Designing a minibinder for the Saprospira chaperone Tir

The surface that the binder covered on Tir, a molecular chaperone from Saprospira, ran across several strands and their connecting loops and onto the helices at the end of the chain. It mixed hydrophobic side chains with many acidic ones. All structures and all gains, losses and neutral effects described here were computed, not measured.

The target, possibly a single domain of the protein: MNSFEKVKNYLLDMGHEISHESVEDNLFVLNNENQGICNLMLDCEGDVLVMEQHIFDIEEKDAAFLKRLLQINRELIHGAFVLDEEGRRVLFRDTLALENLDRNELESSINAMAIALVEHAEEFMDVAAK

The 75-residue starting binder: RRRRRREELFEEDSETSRRGRQRFIEIFVGLIDAAGQPEYWYRRFIPRAEEEGSDFFDELVEALEEVIERRRRAQ

Here is the predicted structure of the unmutated complex.
């Protein structure tokens, strides 16, 4: 069973609905409004699963908040808050090795996103409201 | 890169401030609903919506009200 099919089986076993699937691109997109999953991208290309979700937008010039993101990232057990290439979107991103990946590792990474978002929600709201 | 281009094809348009604001509200409210705590956050944000006059907090409070009503009807 290739890594793409293995990841698909784990997602279905967890009860997730796959809103978009592309075998050509080795890509899944998940949506589950009740769990804060909004266009969560899972990219299985190569040896690494990349998980990524757009959280909110920022002003490029908010240097104090960018420093704060780096400090928050130091506290995270899984993943990190990063910027897109243009520096305008804050994304949550995690990477997992596909070799010997099990269901629990994938589920833990997804849950870590939810935990981090709730833990820092008020701080993010203050920035997003601007 | 191929991954970058695909992400652009499937991402929502984030250039509108209304869409960026709506995405965060959707994510957060979903998490709070799943955690069973919408009333706690509703009470916490009502004063801010009243004081700040911000469309963001008005939309957030409205979304929380919808979750609270939906949960009450399901009981």
């Amino acid at each position: 069973m290739n890594s793409f099919e293995k990841v698909k089986n784990y997602l279905l076993d967890m009860g997730h609905e796959i809103s978009h699937e592309s075998v050509e691109d080795n890509l899944f997109v998940l949506n589950n409004e009740n769990q804060g999953i909004c266009n969560l991208m899972l990219d299985c290309e190569g040896d690494v699963l990349v998980m990524e979700q757009h959280i909110f937008d920022i002003e490029e010039k908010d240097a104090a908040f960018l420093k704060r993101l780096l400090q928050i990232n130091r506290e995270l057990i899984h993943g990190a808050f990063v910027l897109d290439e243009e520096g305008r979107r804050v994304l949550f991103r995690d990477t997992l090795a596909l070799e010997n990946l099990d269901r629990n590792e994938l589920e833990s990474s997804i849950n870590a996103m939810a935990i981090a978002l709730v833990e820092h929600a008020e701080e993010f709201m203050d920035v997003a409201a601007k | 890169r191929r991954r970058r281009r695909r992400e652009e094809l499937f991402e929502e348009d984030s250039e509108t401030s209304r869409r960026g604001r709506q995405r965060f509200i959707e994510i957060f409210v979903g998490l709070i609903d799943a955690a069973g705590q919408p009333e706690y956050w509703y009470r916490r944000f009502i004063p801010r919506a009243e004081e700040e006059g911000s469309d963001f907090f008005d939309e957030l409070v409205e979304a929380l009200e919808e979750v609270i009503e939906r949960r009450r009807r399901a009981q």

Each mutant was made from the best design up to that point, called the working design, and compared with it. Substitutions always refer to the binder, and target residues are marked as such.

Mutant 1 was E12Q+R23M+L31I+F45L, spread over the binder's first three helices. The starting design had no reliable placement on the target, so the old residues had no known partners. The set was expected to weaken the complex and was dropped. The mutant could not be placed reliably either, leaving no contacts to explain the result.

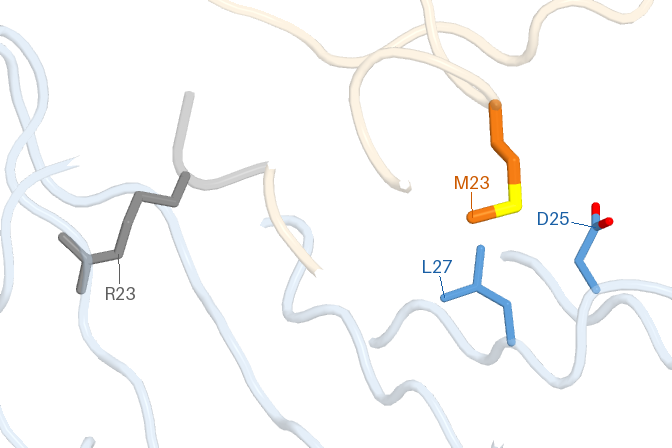
R23M near target D25 and L27, with the old binder overlaid on the new pose; close-ups show the old side chain in gray, the new one in orange and target residues in blue. These views use one predicted model apiece and draw its polar contacts as dashes; the text goes by what most predictions agree on, which may be fewer bonds.

Mutant 2, F10Y, added a hydroxyl to a helix 1 ring whose partners were likewise unknown. With it, the binder was expected to bind more tightly, and it became the working design. A well-defined complex appeared, with Y10 lying against target M41, H54, R89 and L91 and hydrogen bonding to target E52. A ring with a polar tip probably suited this partly greasy, partly charged strand surface.

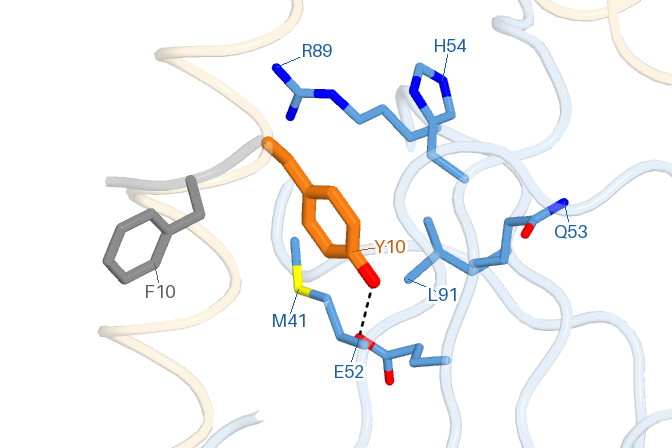
F10Y with target M41, E52, H54, R89 and L91.

Mutant 3 was E11D+F28E+L31Y+R44K. E11 had formed salt bridges with target R88 and R89, and R44 with target E122. In helix 2, F28 had rested on target A121 and M125, and L31 on target Q35, G36, A114, L117 and V118. The prediction was strongly unfavorable, and the set was discarded. No dependable pose remained. A charge on a hydrophobic patch at 28 and extra bulk at 31 were both plausible causes.

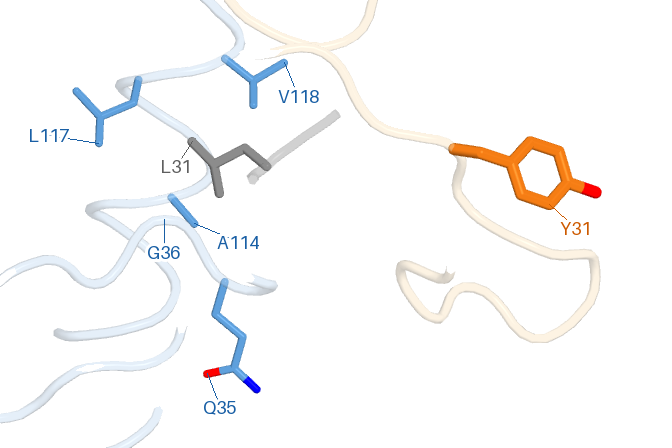
L31Y overlaid on the earlier pose, with target Q35, G36, A114, L117 and V118.

Mutant 4 was R2N+F45W+R48F+F57R. R2 had contacted target D25 and E45 and paired with target D43, while R48 had paired with target D126. F45 had covered target E122 and M125, and F57 had met target A129. Modeling suggested looser binding than for the working design, which stayed. The binder's position became uncertain, perhaps because arginines facing acids had been removed and a new one had been put against an alanine.

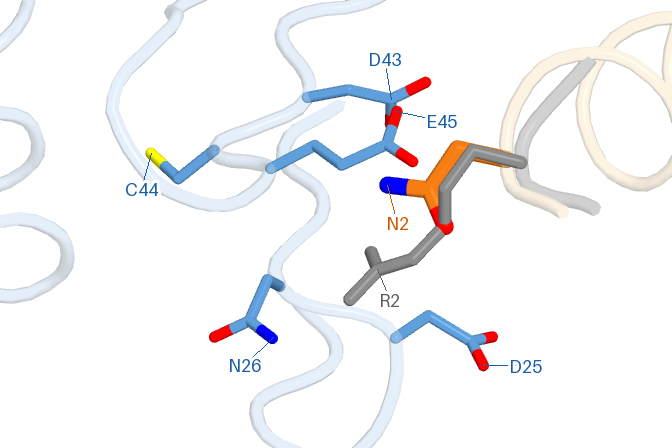
R2N with target D25, D43 and E45.

Mutant 5 was L9Q+F28I+D33P+F45K. L9 had touched target M41, D33 had grazed target N34, and F28 and F45 had both leaned on target M125 and its neighbors. The set seemed to hurt predicted binding badly and was not kept. The pose was lost. Polar groups had replaced hydrophobic contacts and proline could have disturbed helix 2, but these effects could not be separated.

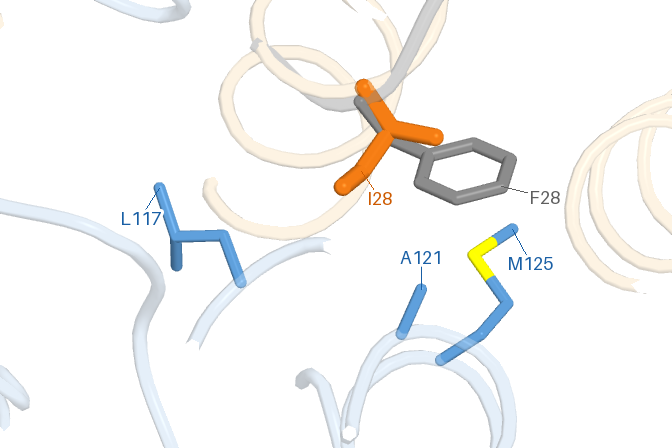
F28I with target L117, A121 and M125.

Mutant 6, R23H, changed a helix 2 arginine that had lain along target H54 and I55, hydrogen bonding to H54 and to the backbone of target C38. It was expected to weaken the complex and was set aside. No trustworthy placement emerged. At this stage the interface may have depended on arginine's reach, which the shorter histidine could not match.

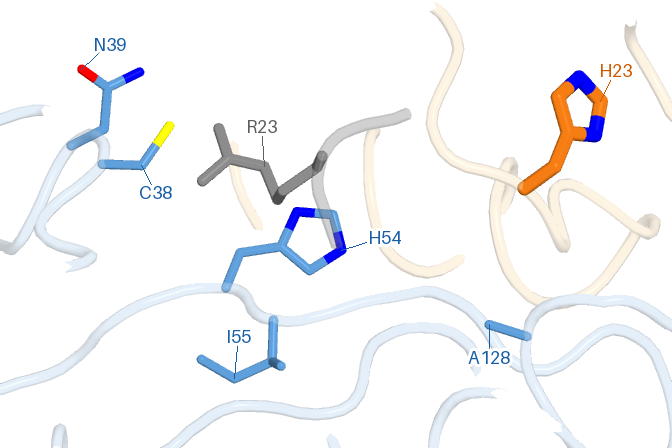
R23H overlaid on the earlier pose, with target C38, H54 and I55.

Mutant 7, R48N, replaced the helix 3 arginine that paired with target D126. With it, the binder was expected to bind far less tightly, so R48 stayed. The complex again became poorly defined. Asparagine is short and neutral, and this lone substitution suggested that the salt bridge was an important anchor.

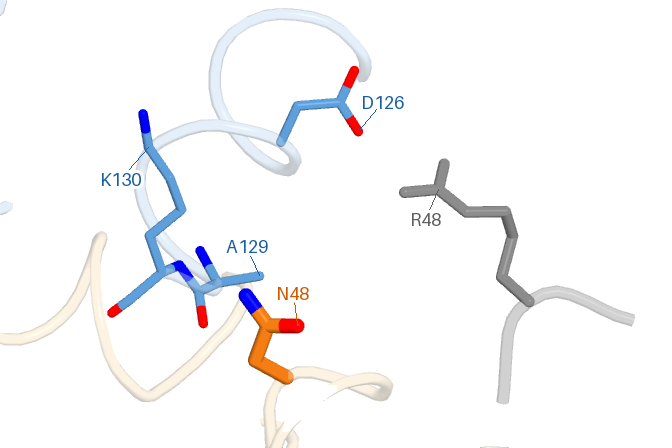
R48N overlaid on the earlier pose, with target D126, A129 and K130.

Mutant 8 was R3K+R18F+F45Y+F56Y. R3 had only skimmed target E45 and E85, and R18 had no lasting partner. F45 had sat on target E122 and M125, and F56, in helix 4, on target M125, A128 and A129. The computed effect was strongly unfavorable, and the set was dropped. There was no reliable pose to inspect, though hydroxyls may have been unwelcome around target M125.

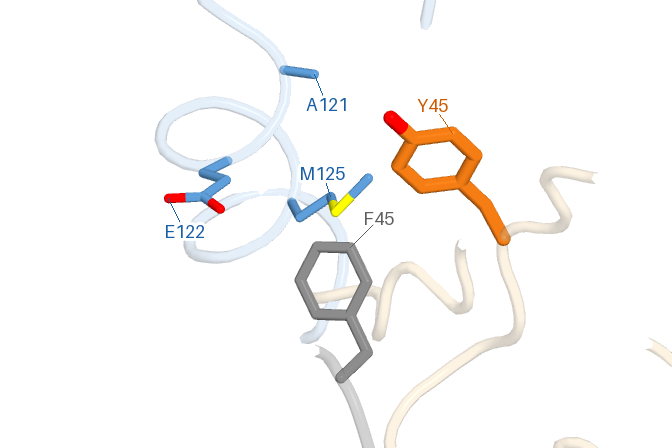
F45Y overlaid on the earlier pose, with target A121, E122 and M125.

Mutant 9, Y10W+R23M, altered both the tyrosine bonded to target E52 and the arginine bonded to target C38 and H54. The model pointed to looser binding, and the working design was retained. The binder had no clear placement. Methionine cannot donate arginine's side-chain hydrogen bonds, which offered one explanation, but the larger ring at 10 could also have contributed.

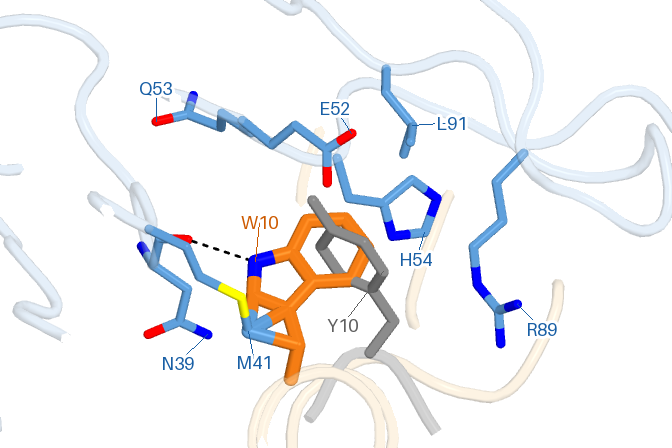
Y10W with target M41, E52, H54, R89 and L91.

Mutant 10, L31A, trimmed the leucine that sat between the target's Q35 and G36 loop and its helical A114, L117 and V118. It seemed to help predicted binding greatly and became the working design. A31 touched only target A114 and L117, while binder R23 gained packing against target C38 and binder F24 reached target A128. The smaller residue probably let helix 2 settle better, consistent with the poorer results of the sets containing L31I and L31Y.

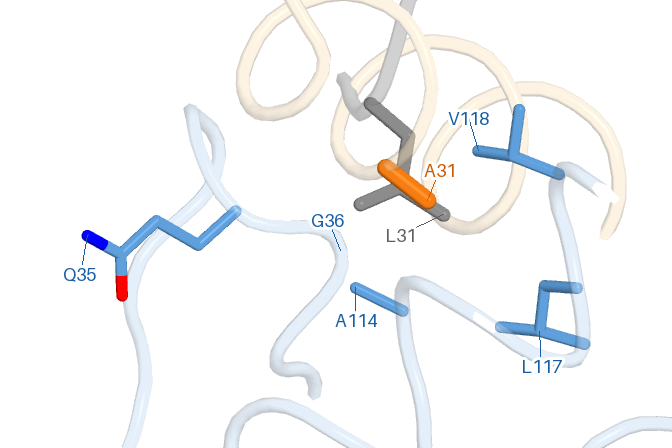
L31A with target Q35, G36, A114, L117 and V118.

Mutant 11 was R5I+F24L. R5, in helix 1, had formed a salt bridge with target D25, and F24 had spanned target I55, F56, F124, M125 and A128. The pair was expected to strengthen the complex and was carried forward. I5 lay against target D25 and L27, L24 kept target I55 and M125, and binder L9 picked up target V29. Better hydrophobic contact along helix 1 may have outweighed the lost charge pair, though neither substitution was tried alone.

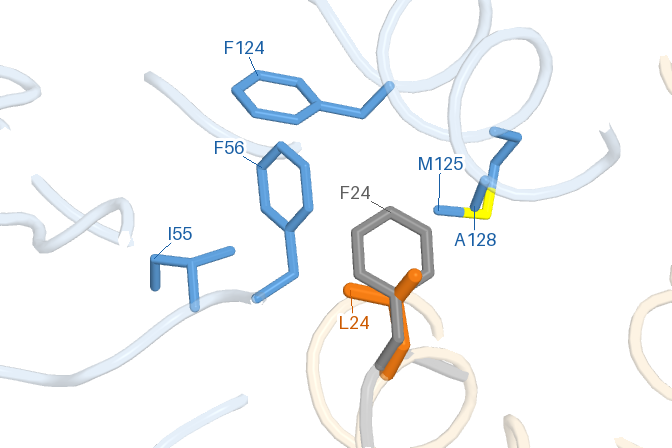
F24L with target I55, F56, F124, M125 and A128.

Mutant 12, F28L, replaced the ring resting on target L117, A121, F124 and M125. The binder was expected to bind about as tightly as before, so the working design was unchanged. L28 kept these partners except target F124, and binder R21 gained a hydrogen bond to the backbone of target A129, while contacts elsewhere slipped. Leucine apparently covered this patch adequately.

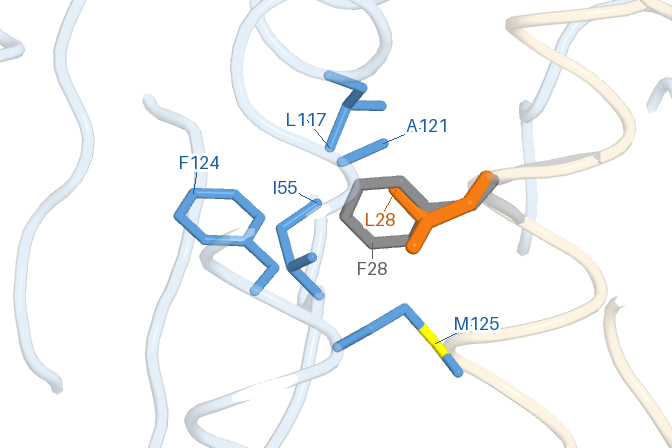
F28L with target L117, A121, F124 and M125.

Mutant 13 was G20S+R23H+E26R+F28L, all in helix 2. G20 had no steady partner, R23 had bonded to the backbone of target C38, H54 and I55, E26 had sat near the like-charged target E33, and F28 had covered the patch around target A121. The prediction was favorable, and all four were adopted. S20 bonded to the backbone of target D57, H23 kept the bond to target H54's backbone, R26 met target C38, and L28 sat as in mutant 12.

With F28L roughly neutral alone, the gain may have come from the added hydrogen bond or the relieved repulsion. R23H had been unfavorable in an earlier background, so its effect evidently depended on the surrounding residues or was outweighed here.

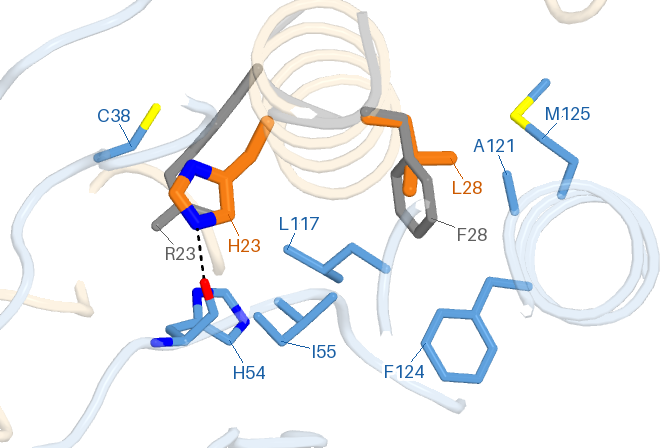
R23H and F28L with target C38, H54, I55, L117, A121 and M125.

Mutant 14 was R21H+L24Q+G30F+Q37Y. R21 had bonded to the backbone of target A128 and A129, and L24 had nestled against target F56, F124 and M125. G30 had brushed the target loop from E33 to G36, and Q37 had brushed target V118. The modeled complex suggested much looser binding, and the set was rejected. The binder shifted: H21 lost steady contact, Q24 turned toward target H54 and D57, F30 pressed on the loop and on target A114 and V118, and Y37 met target E122. A polar residue at 24 and bulk at 30 may have unseated helix 2 despite the new contacts.

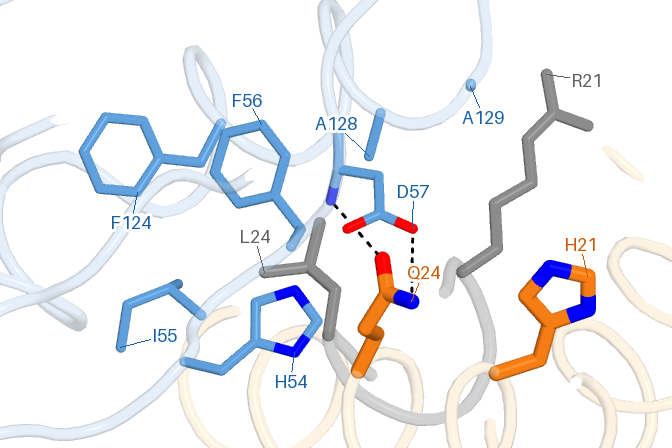
L24Q and R21H with target H54, F56, D57, F124, A128 and A129.

Mutant 15 was S14L+D33Q+F45Y+F57H. S14, in helix 1, had hydrogen bonded to target D57, R88 and R89, and D33 had been at the edge of target N34. F45 and F57 had both touched target M125. The set seemed very harmful to predicted binding and was dropped. Q33 bonded to target N34 and Y45 to the backbone of target E122, but L14 lost the serine's bonds, and binder positions 24, 45 and 57 all lost target M125. Those losses probably outweighed the gains.

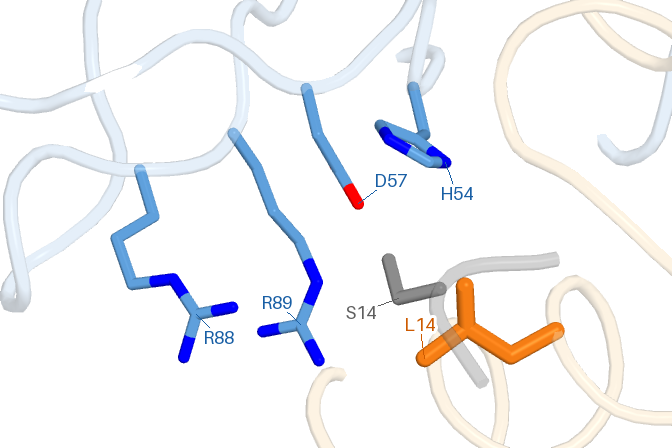
S14L with target H54, D57, R88 and R89.

Mutant 16 was S17K+I27V+D33E+L60F. S17 and D33 had made only glancing contact with target E59 and N34, respectively. I27 had lain against target C38, I55 and L117, and L60 against target M125. The set was expected to strengthen the complex and became the working design. K17 bonded to the backbone of target K130, V27 gave up target I55, binder E33 rested on target N34, and F60 stayed on target M125. Binder R1 also gained salt bridges with target D43 and E45. Added contact at the edges may have helped, but no substitution could be singled out.

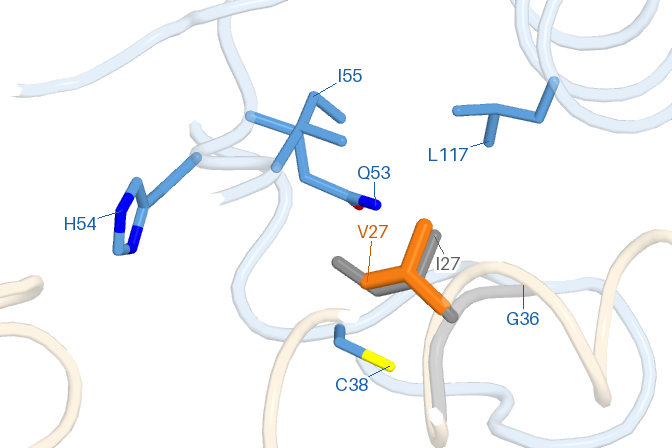
I27V with target C38, I55 and L117.

Mutant 17, E11S, removed a helix 1 acid that by then only grazed target R89. With it, the binder was expected to bind about as tightly, and E11 was kept. S11 was just as marginal, suggesting that this position contributed little to the interface as it then stood.

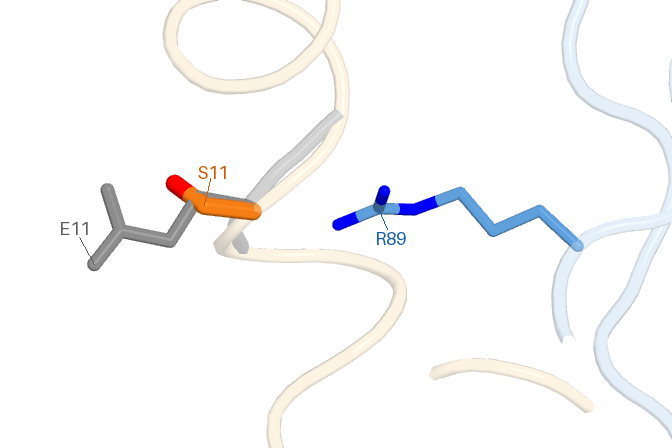
E11S with target R89.

Mutant 18, Y10W, enlarged the ring that lay on target Q53, H54, R89 and L91 and bonded to the backbone of target E52. The predicted effect was about neutral, and tyrosine stayed. W10 covered much the same surface and bonded to the backbone of target N39 instead. Either polar aromatic seemed to fit, which pointed toward R23M as the problem in mutant 9, although the backgrounds differed.

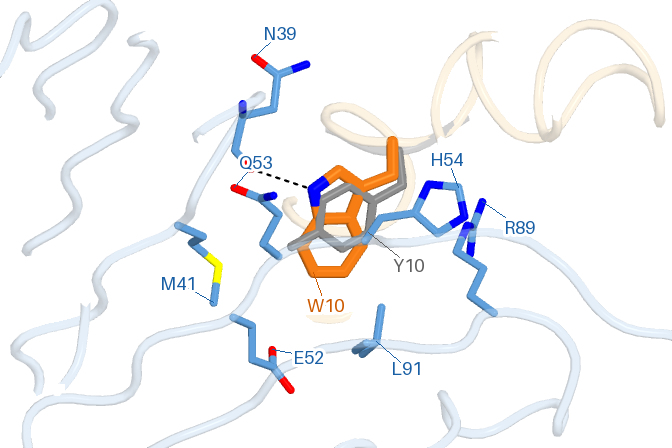
Y10W with target N39, E52, Q53, H54, R89 and L91.

The best design overall was mutant 16, which carried R5I+F10Y+S17K+G20S+R23H+F24L+E26R+I27V+F28L+L31A+D33E+L60F. It had a confidently modeled interface and was predicted to bind far better than the start.

Its sequence: RRRRIREELYEEDSETKRRSRQHLIRVLVGAIEAAGQPEYWYRRFIPRAEEEGSDFFDEFVEALEEVIERRRRAQ

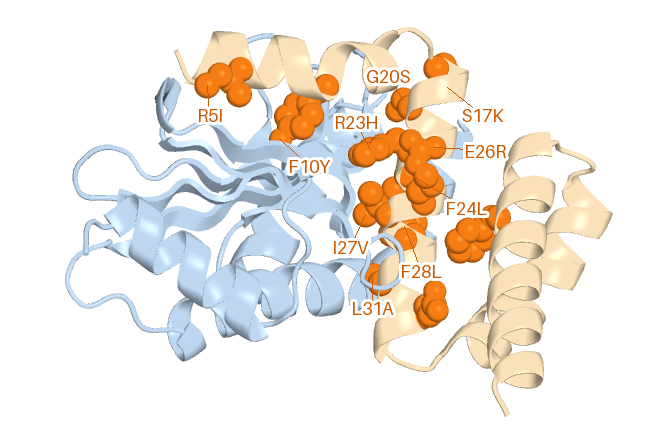
The final complex, with the target in pale blue, the binder in pale orange and side chains that differ from the start as orange spheres.

The clearest preferences in the predictions came from single substitutions. They favored an aromatic with a hydrogen-bond donor at binder position 10, over the strands around target E52 and H54; a small residue at 31, against target A114 and L117; and arginine at 48, opposite target D126. Position 28 accepted phenylalanine or leucine, and position 11 tolerated serine in place of glutamate.

Evidence from combined substitutions and modeled contacts was less direct. It favored hydrophobic residues at binder positions 24, 27 and 28, along target I55, L117 and M125, and phenylalanines at 45, 56, 57 and 60, around target M125. Serines at 14 and 20 suited target D57, and position 23 appeared to need a donor for target H54's backbone. Arginines at the binder's N terminus faced target D25, D43 and E45, and binder R44 faced target E122. The predictions argued against bulk at 30 or 31, polar groups around target M125, and removing the salt bridge at 48 or the hydrogen bonds at 14.